An arginine sits midway along the binding site, one of many basic side chains on a mostly helical surface that also takes in a short loop. It belongs to the target, small ribosomal subunit protein bS20 from Wolinella succinogenes.

The target's sequence is: MANHKSAEKRIRQTLKRTERNRYYRTRIKNITKAVKEAVASNDATKAEEALKVANKDLHKFVSKGILPKNTAARKVSRLHASVKKLSAQIA

The starting design, a 75-residue minibinder, is: SEEFDRIFDALDDLEEAVHEAIKDMKHNVREMGREGEISPEEAGRILASLSRILRDFRERLEVIRQGVEEAEAAQ

Co-folded model of the target and the binder:
Amino acid sequence: MANHKSAEKRIRQTLKRTERNRYYRTRIKNITKAVKEAVASNDATKAEEALKVANKDLHKFVSKGILPKNTAARKVSRLHASVKKLSAQIA
Amino acid sequence: SEEFDRIFDALDDLEEAVHEAIKDMKHNVREMGREGEISPEEAGRILASLSRILRDFRERLEVIRQGVEEAEAAQ
């Protein structure tokens, strides 16, 4: 039977991991939102800048084990397509 | 389209949630093994099963994604 100290340690570590995971989920959503908002405002320069940040940060999260590699690649690919479409429409 | 973007976002959110849950379960199983609540052999079997579940889930999810991509292309 597990003692109370071991169970308390597992609870504390679970809470810490939960908070860390929530922090990074919010970061990912904000990064994605910045690109989508720039595209919605028809600001091609801002959209390109936001896309570079998203590419950098999402792949950084892959190296940290936060985000799966294929998920990051798909997110960046779809964001890139929306920015490219905007740039083509403005040009 | 915005509707298809929402579907892809939801599928990504689901994959991320399952991945996080599997990681947390594996962490707890490793701790139980270190603390002697389960044997190292039992911990190893459970960890392998959790890894297989995640792999199988990702494979099925990819099939779903491809179907959604084909539906989007048919628009």

That arginine is the target's R25, and the loop runs from G65 to P68. All structures and binding changes here are computational predictions, not laboratory observations. Each variant mutates the binder, building on the running best, and its mutations carry forward only if it takes over that role.

What does E20→L, in the binder's first helix, do to the starting design?

Predicted affinity rises sharply. The glutamate lies against the target's N21 and forms a salt bridge with R25. Leucine packs against both and also reaches I66 in the target's loop, while the binder's D13 takes over the salt bridge. The gain probably comes from covering nonpolar surface without leaving R25 unpaired. This variant becomes the running best.

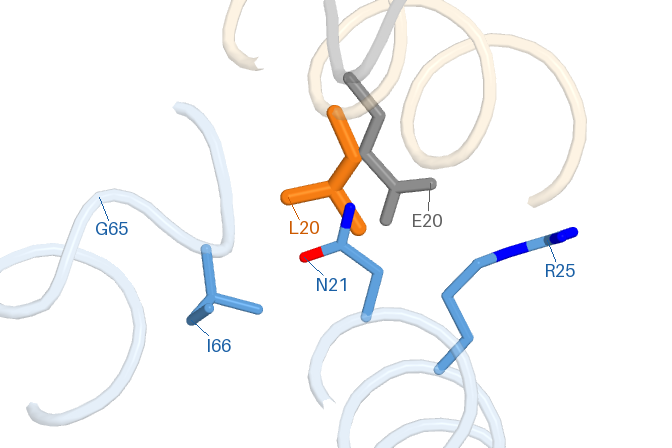
E20→L is shown with the old side chain in gray, the new one in orange, and target residues N21, R25, G65 and I66 in blue. These views use one predicted model apiece and draw its polar contacts as dashes; some don't hold up in repeat predictions, and the text doesn't count them.

What happens when D12→A, E16→F and L20→I are made together?

The combination is predicted to strengthen binding. Alanine gives up salt bridges to the target's R74 and K75. Phenylalanine also loses a bridge to K75, but spreads across the target's Y24, R25, I28, I66 and L67, while isoleucine keeps N21 and I66 and lets go of R25. Broader nonpolar packing may outweigh the lost charge pairs, though no single mutation can be credited. All three carry forward in the new running best.

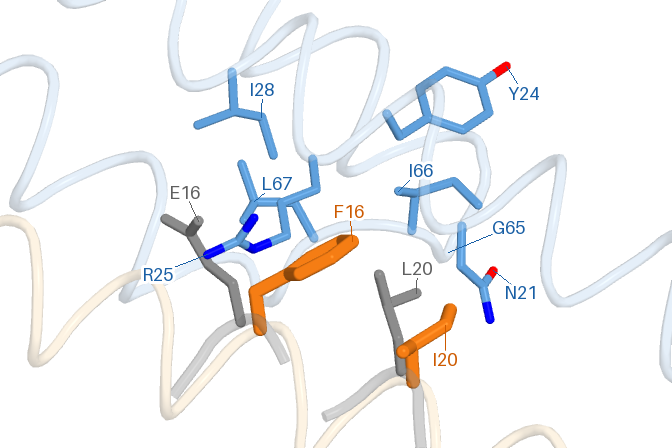
E16→F and L20→I appear among target residues including N21, Y24, R25, I28, I66 and L67.

How does the design respond to A12→D alone?

Predicted affinity decreases. Alanine only grazes the target's T71 and K75, whereas aspartate rests on both and pairs with R74 and K75. Those contacts look favorable and do not explain the result. The cost of stripping water from a carboxylate may contribute, as may the binder's F16 losing touch with the target's L67.

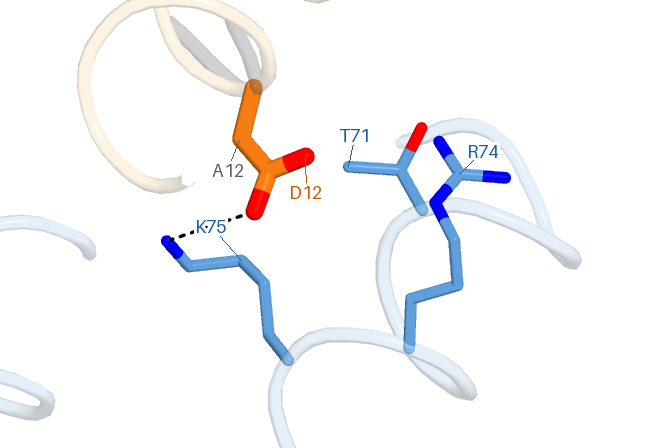
A12→D is shown beside the target's T71, R74 and K75.

What about I20→L together with R65→L, in the second helix?

This variant is expected to be a weaker binder. Leucine at 20 meets the target's N21 and I66, just as isoleucine does. Leucine at 65 stays against the target's R74 and removes a close approach of positive charges. Apart from the binder's K23 leaving the target's G65, the contacts offer little reason for the decline.

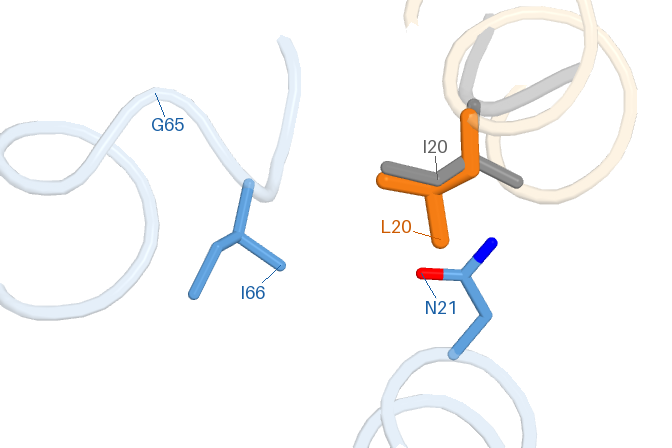
I20→L is shown with the target's N21, G65 and I66.

How do D9→Q, F16→Y and H19→F fare as a set?

Predicted affinity falls steeply. Glutamine trades salt bridges with the target's K36 and K75 for a hydrogen bond to K36. Tyrosine misses Y24 and I66, which phenylalanine reaches, and the binder's F19 keeps the target's P68 but cannot make histidine's hydrogen bond to the G65 backbone. Both charge pairing and the hold on the loop appear to suffer, so the blame cannot be placed on one mutation.

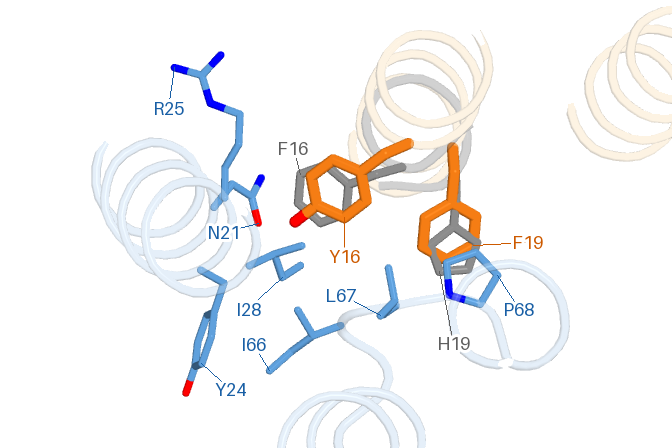
F16→Y and H19→F appear with target residues including Y24, R25, I28, I66, L67 and P68.

What is the effect of F16→I by itself?

Predicted affinity is about unchanged. Isoleucine keeps the target's R25, I28 and L67, gives up Y24 and I66, and adds T71. Nearby, the binder's A12 settles against the target's K75, and its H19 against L67. An aromatic ring thus seems unnecessary here, but the running best keeps F16.

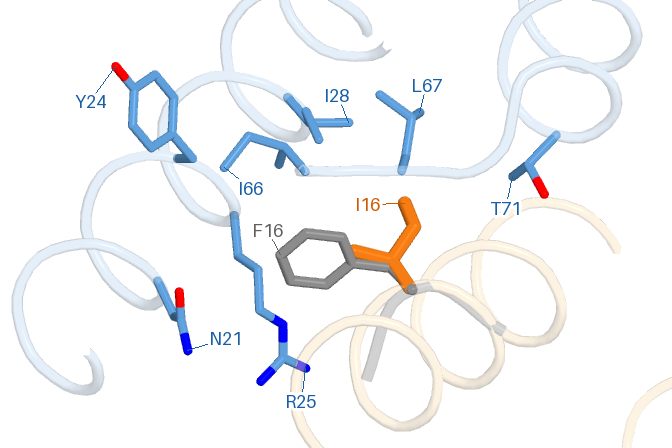
F16→I is shown among target residues including Y24, R25, I28, I66, L67 and T71.

Where do F16→A, K23→E and R58→Y lead?

They are predicted to weaken binding greatly. Alanine only brushes the target's I66 and L67, leaving most of phenylalanine's patch uncovered. Glutamate at 23 loses lysine's contact with the target's G65, while tyrosine, on the second helix, leans more fully on P68. The space left at 16 is a likely cause, although this variant does not isolate it.

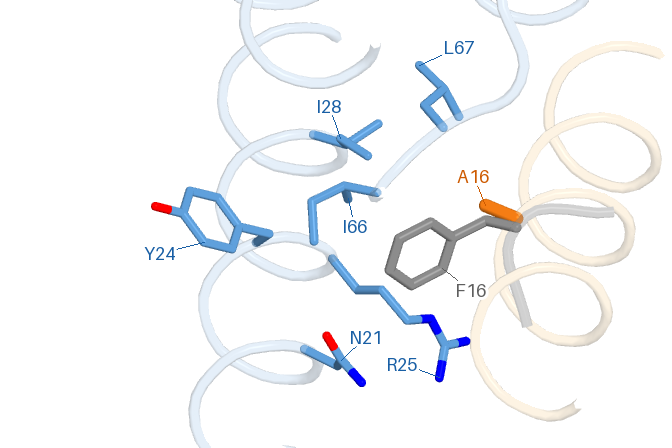
F16→A is shown with the target's N21, Y24, R25, I28, I66 and L67.

What follows from combining D9→E, I20→E and D24→V?

There is a large decrease in predicted affinity. Glutamate at 9 pairs with the target's K75 but no longer with K36. Glutamate at 20 hydrogen-bonds to N21 and abandons I66. Valine touches the target's T14 and R17, but cannot replace aspartate's salt bridge to R17 or its hydrogen bond to N21. Plausibly, positions 20 and 24 each now carry the chemistry that suits the other.

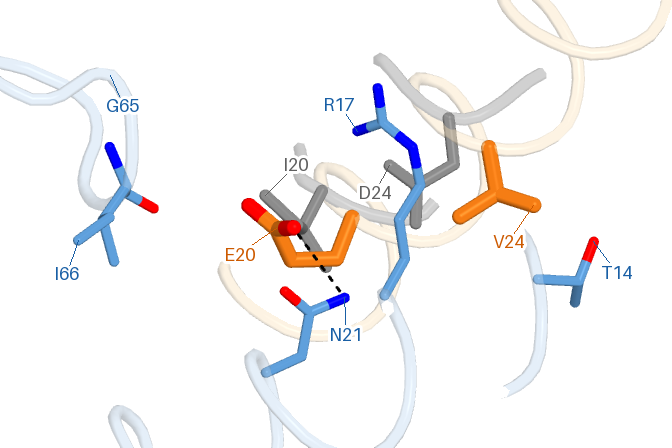
I20→E and D24→V appear beside the target's T14, R17, N21, G65 and I66.

How does a variant with A12→D, D24→E and E72→W compare?

It is expected to be a much weaker binder. Glutamate at 24 preserves the contacts with the target's R17 and N21, and aspartate at 12 pairs with R74 and R78. Tryptophan, however, loses the bridge to R78 and finds no lasting partner. The binder's D5, D9 and D13 also lose bridges to R78, K75 and R25 respectively, which suggests a wider disruption of charge pairing.

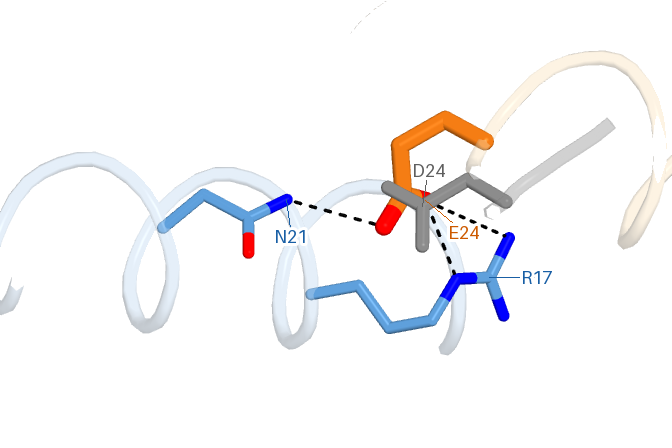
D24→E is shown next to the target's R17 and N21.

What if A12→D is paired with R65→L?

Predicted affinity stays roughly level, and the running best stands. Aspartate again bridges to the target's R74 and K75, while leucine rests on R74 without arginine's like charge. Since A12→D alone is unfavorable, R65→L appears to compensate in this setting, perhaps by relieving repulsion.

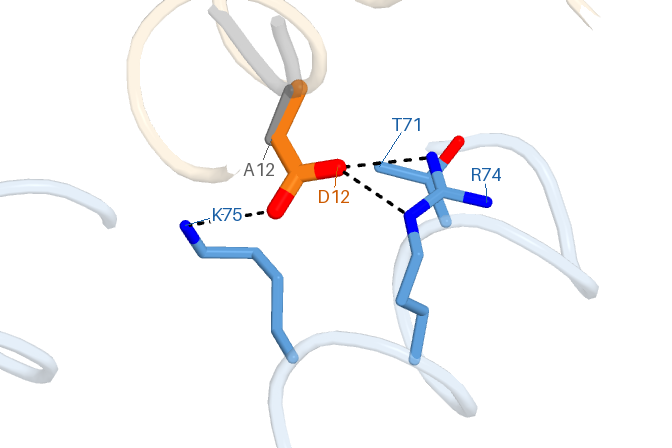
A12→D appears with target residues T71, R74 and K75.

Does K23→A make a difference?

It is predicted to weaken binding. Lysine lies against G65 in the target's loop, whereas alanine makes no sustained contact with the target. With no other contact changing, the likely reason is that a methyl group is too short to reach the loop.

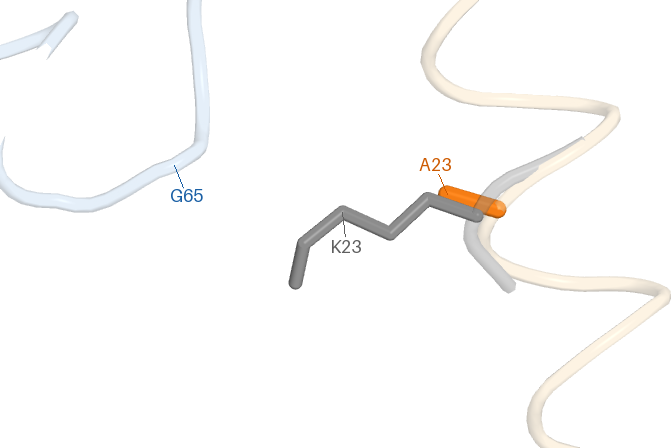
K23→A is shown near the target's G65.

What do H27→N and E35→K do, farther along the first helix?

Predicted affinity falls. Asparagine loses histidine's packing and hydrogen bond with the target's R17. Lysine gives up glutamate's hydrogen bond to S6 and salt bridge to R10, and brings a positive charge near the target's K9. Either mutation could account for the decline on so basic a surface.

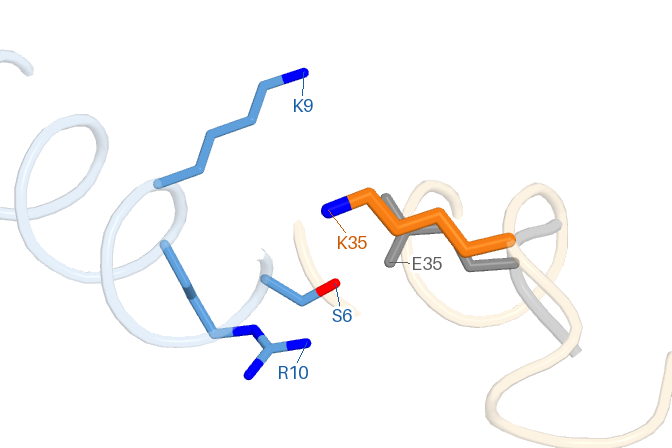
E35→K is shown with the target's S6, K9 and R10.

How does E37→Y, in the binder's loop, turn out?

Predicted affinity hardly moves, and the mutation is not kept. Glutamate hydrogen-bonds to the target's S6 and pairs with R10, while tyrosine merely skims N3, S6 and R10. These polar contacts at the edge of the site may be worth little, possibly because the binder's E35 also pairs with R10.

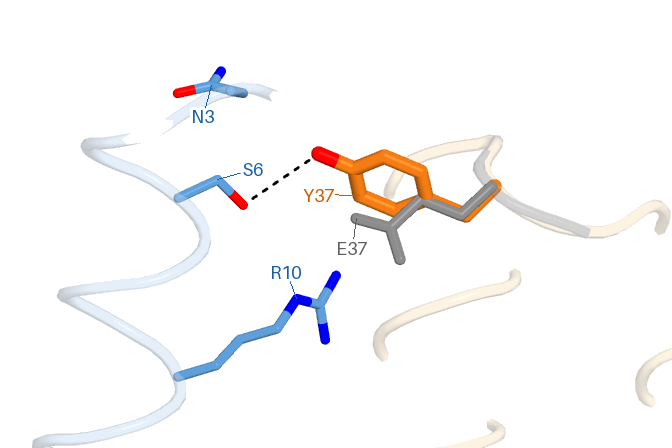
E37→Y appears beside the target's N3, S6 and R10.

What comes of making F16→I and I20→L at once?

Predicted affinity increases. Isoleucine at 16 again exchanges the target's Y24 and I66 for T71, while leucine at 20 adds R25 to its contacts with N21 and I66. The binder's D13 also gains a salt bridge to the target's K29. Because F16→I alone is neutral, leucine seems to supply the advantage here. The earlier variant with I20→L and R65→L beside F16 declines, so the best shape at 20 may depend on its neighbor one helical turn away. This is the new running best.

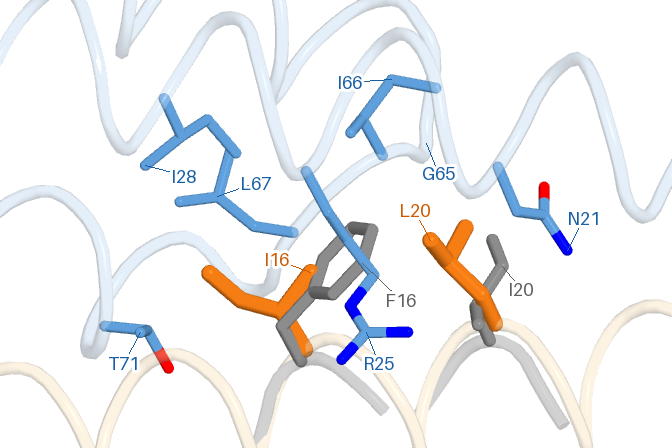
F16→I and I20→L appear among target residues including N21, R25, I28, I66, L67 and T71.

How do L20→I, K23→E and R65→F affect that design?

Together they are predicted to weaken binding substantially. Isoleucine retains the target's N21, R25 and I66, and phenylalanine stays on R74. The evident loss is at 23, where glutamate no longer touches the target's G65. That agrees with K23→A, but the contacts do not explain the size of the drop, especially as new salt bridges form elsewhere.

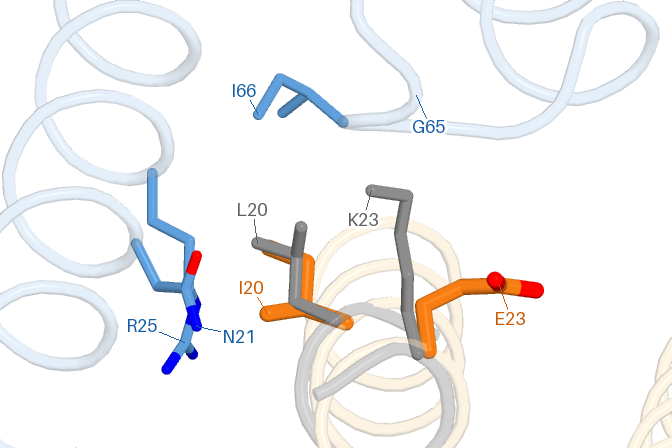
L20→I and K23→E are shown with the target's N21, R25, G65 and I66.

What is the result of I16→F with H27→E?

A weaker binder is expected. Phenylalanine adds the target's Y24, I66 and P68 while leaving T71, and the hydrogen bond from the binder's H19 shifts from the backbone of G65 to that of I66. Glutamate rests on the target's R17 but loses histidine's hydrogen bond and forms no salt bridge. Either mutation may be responsible, and touching more residues evidently does not guarantee a gain.

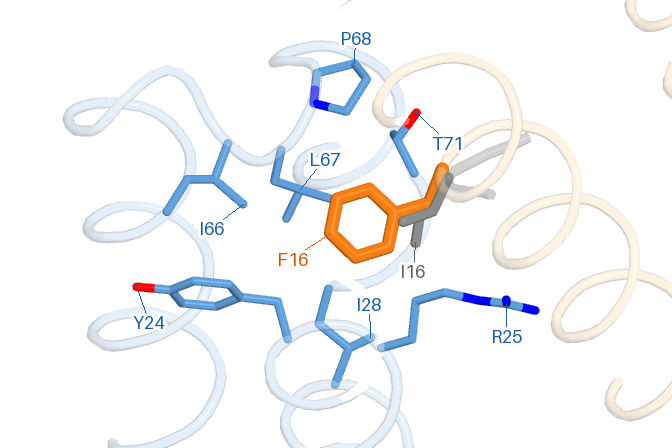
I16→F is shown among the target's Y24, R25, I28, I66, L67, P68 and T71.

Does A17→Q change anything?

Predicted affinity remains much the same. Alanine and glutamine both lie against the target's R25, and the longer side chain finds no new partner, while the binder's D13 loses its packing against the target's K29. The position seems to tolerate extra length without benefiting, and alanine stays.

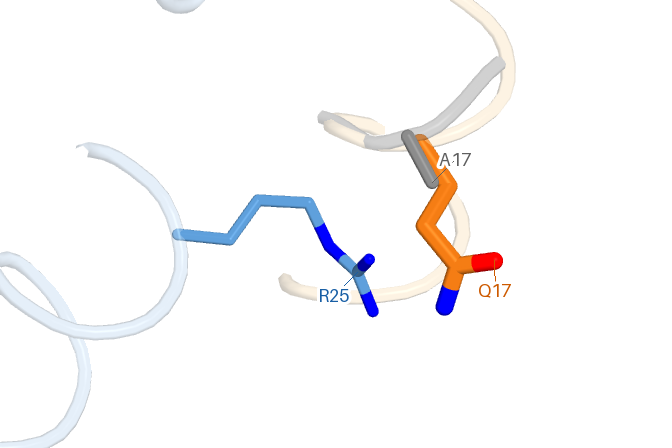
A17→Q appears beside the target's R25.

What happens with L20→S and N28→Q?

Predicted affinity decreases. Serine keeps the target's N21 but falls short of R25 and I66. Glutamine reproduces asparagine's contact with the target's R10 and hydrogen bond to T14. Lost nonpolar packing at 20 is therefore the likelier cause, though the mutations are not tested separately.

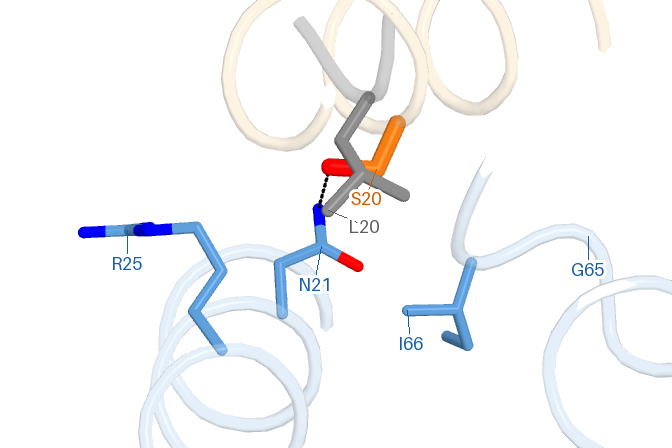
L20→S is shown with the target's N21, R25, G65 and I66.

How does I16→Y fare on its own?

Predicted affinity falls by a wide margin. Tyrosine keeps the target's R25, I28 and L67, swaps T71 for I66, and hydrogen-bonds to the backbone of N21 and R25. Around it, the binder's A12, D13 and H19 lose their packing against the target's K75, K29 and L67 respectively. Phenylalanine is tolerated here beside I20, so the ring alone is an unlikely culprit. Accommodating the hydroxyl may push the neighbors out of place.

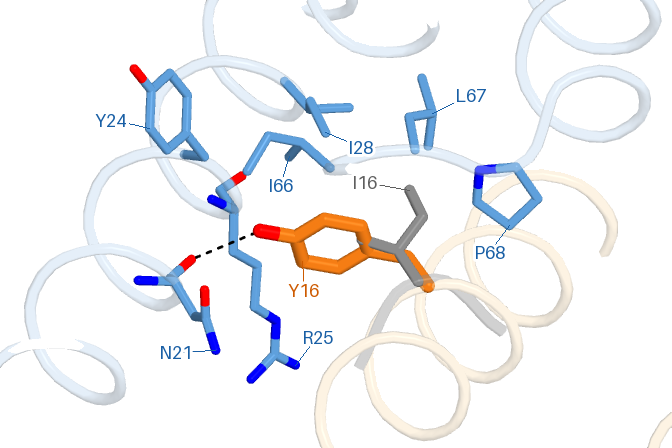
I16→Y appears among target residues including N21, R25, I28, I66 and L67.

Which design comes out best overall?

It is the variant that brings in F16→I and I20→L together. It differs from the start by D12→A, E16→I and E20→L, is expected to be a far stronger binder, and has a confidently predicted interface.

Its sequence is: SEEFDRIFDALADLEIAVHLAIKDMKHNVREMGREGEISPEEAGRILASLSRILRDFRERLEVIRQGVEEAEAAQ

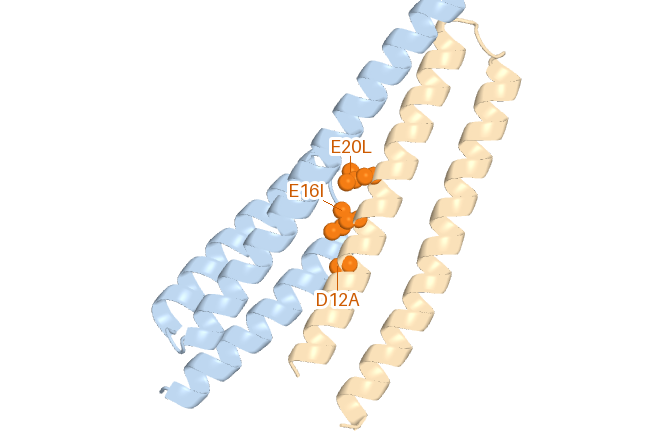
The whole final complex is shown with the target in pale blue, the binder in pale orange, and the side chains that differ from the start as orange spheres.

What does this target want from a binder?

The predictions favor a helix with a nonpolar center and largely acidic flanks. Binder positions 16 and 20 form that center, covering the target's N21, R25, I28, I66 and L67. Isoleucine at 16 with leucine at 20 does best, and phenylalanine at 16 is workable beside I20. Alanine is preferred to aspartate at 12, at least while the binder keeps R65. H19 and the long side chain of K23 hold the target's loop.

On the flanks, the favored designs pair the binder's D5 and E72 with the target's R78, D9 with K36 and K75, D13 with R25 and K29, D24 and H27 with R17, and E35 with R10, although none of these is tested alone. Binder positions 17 and 37 look more forgiving. The predictions disfavor tyrosine at 16 and alanine at 23, along with variants that put alanine at 16, place a charged or small polar residue at 20, make 23 acidic, or add positive charge opposite the target's basic residues.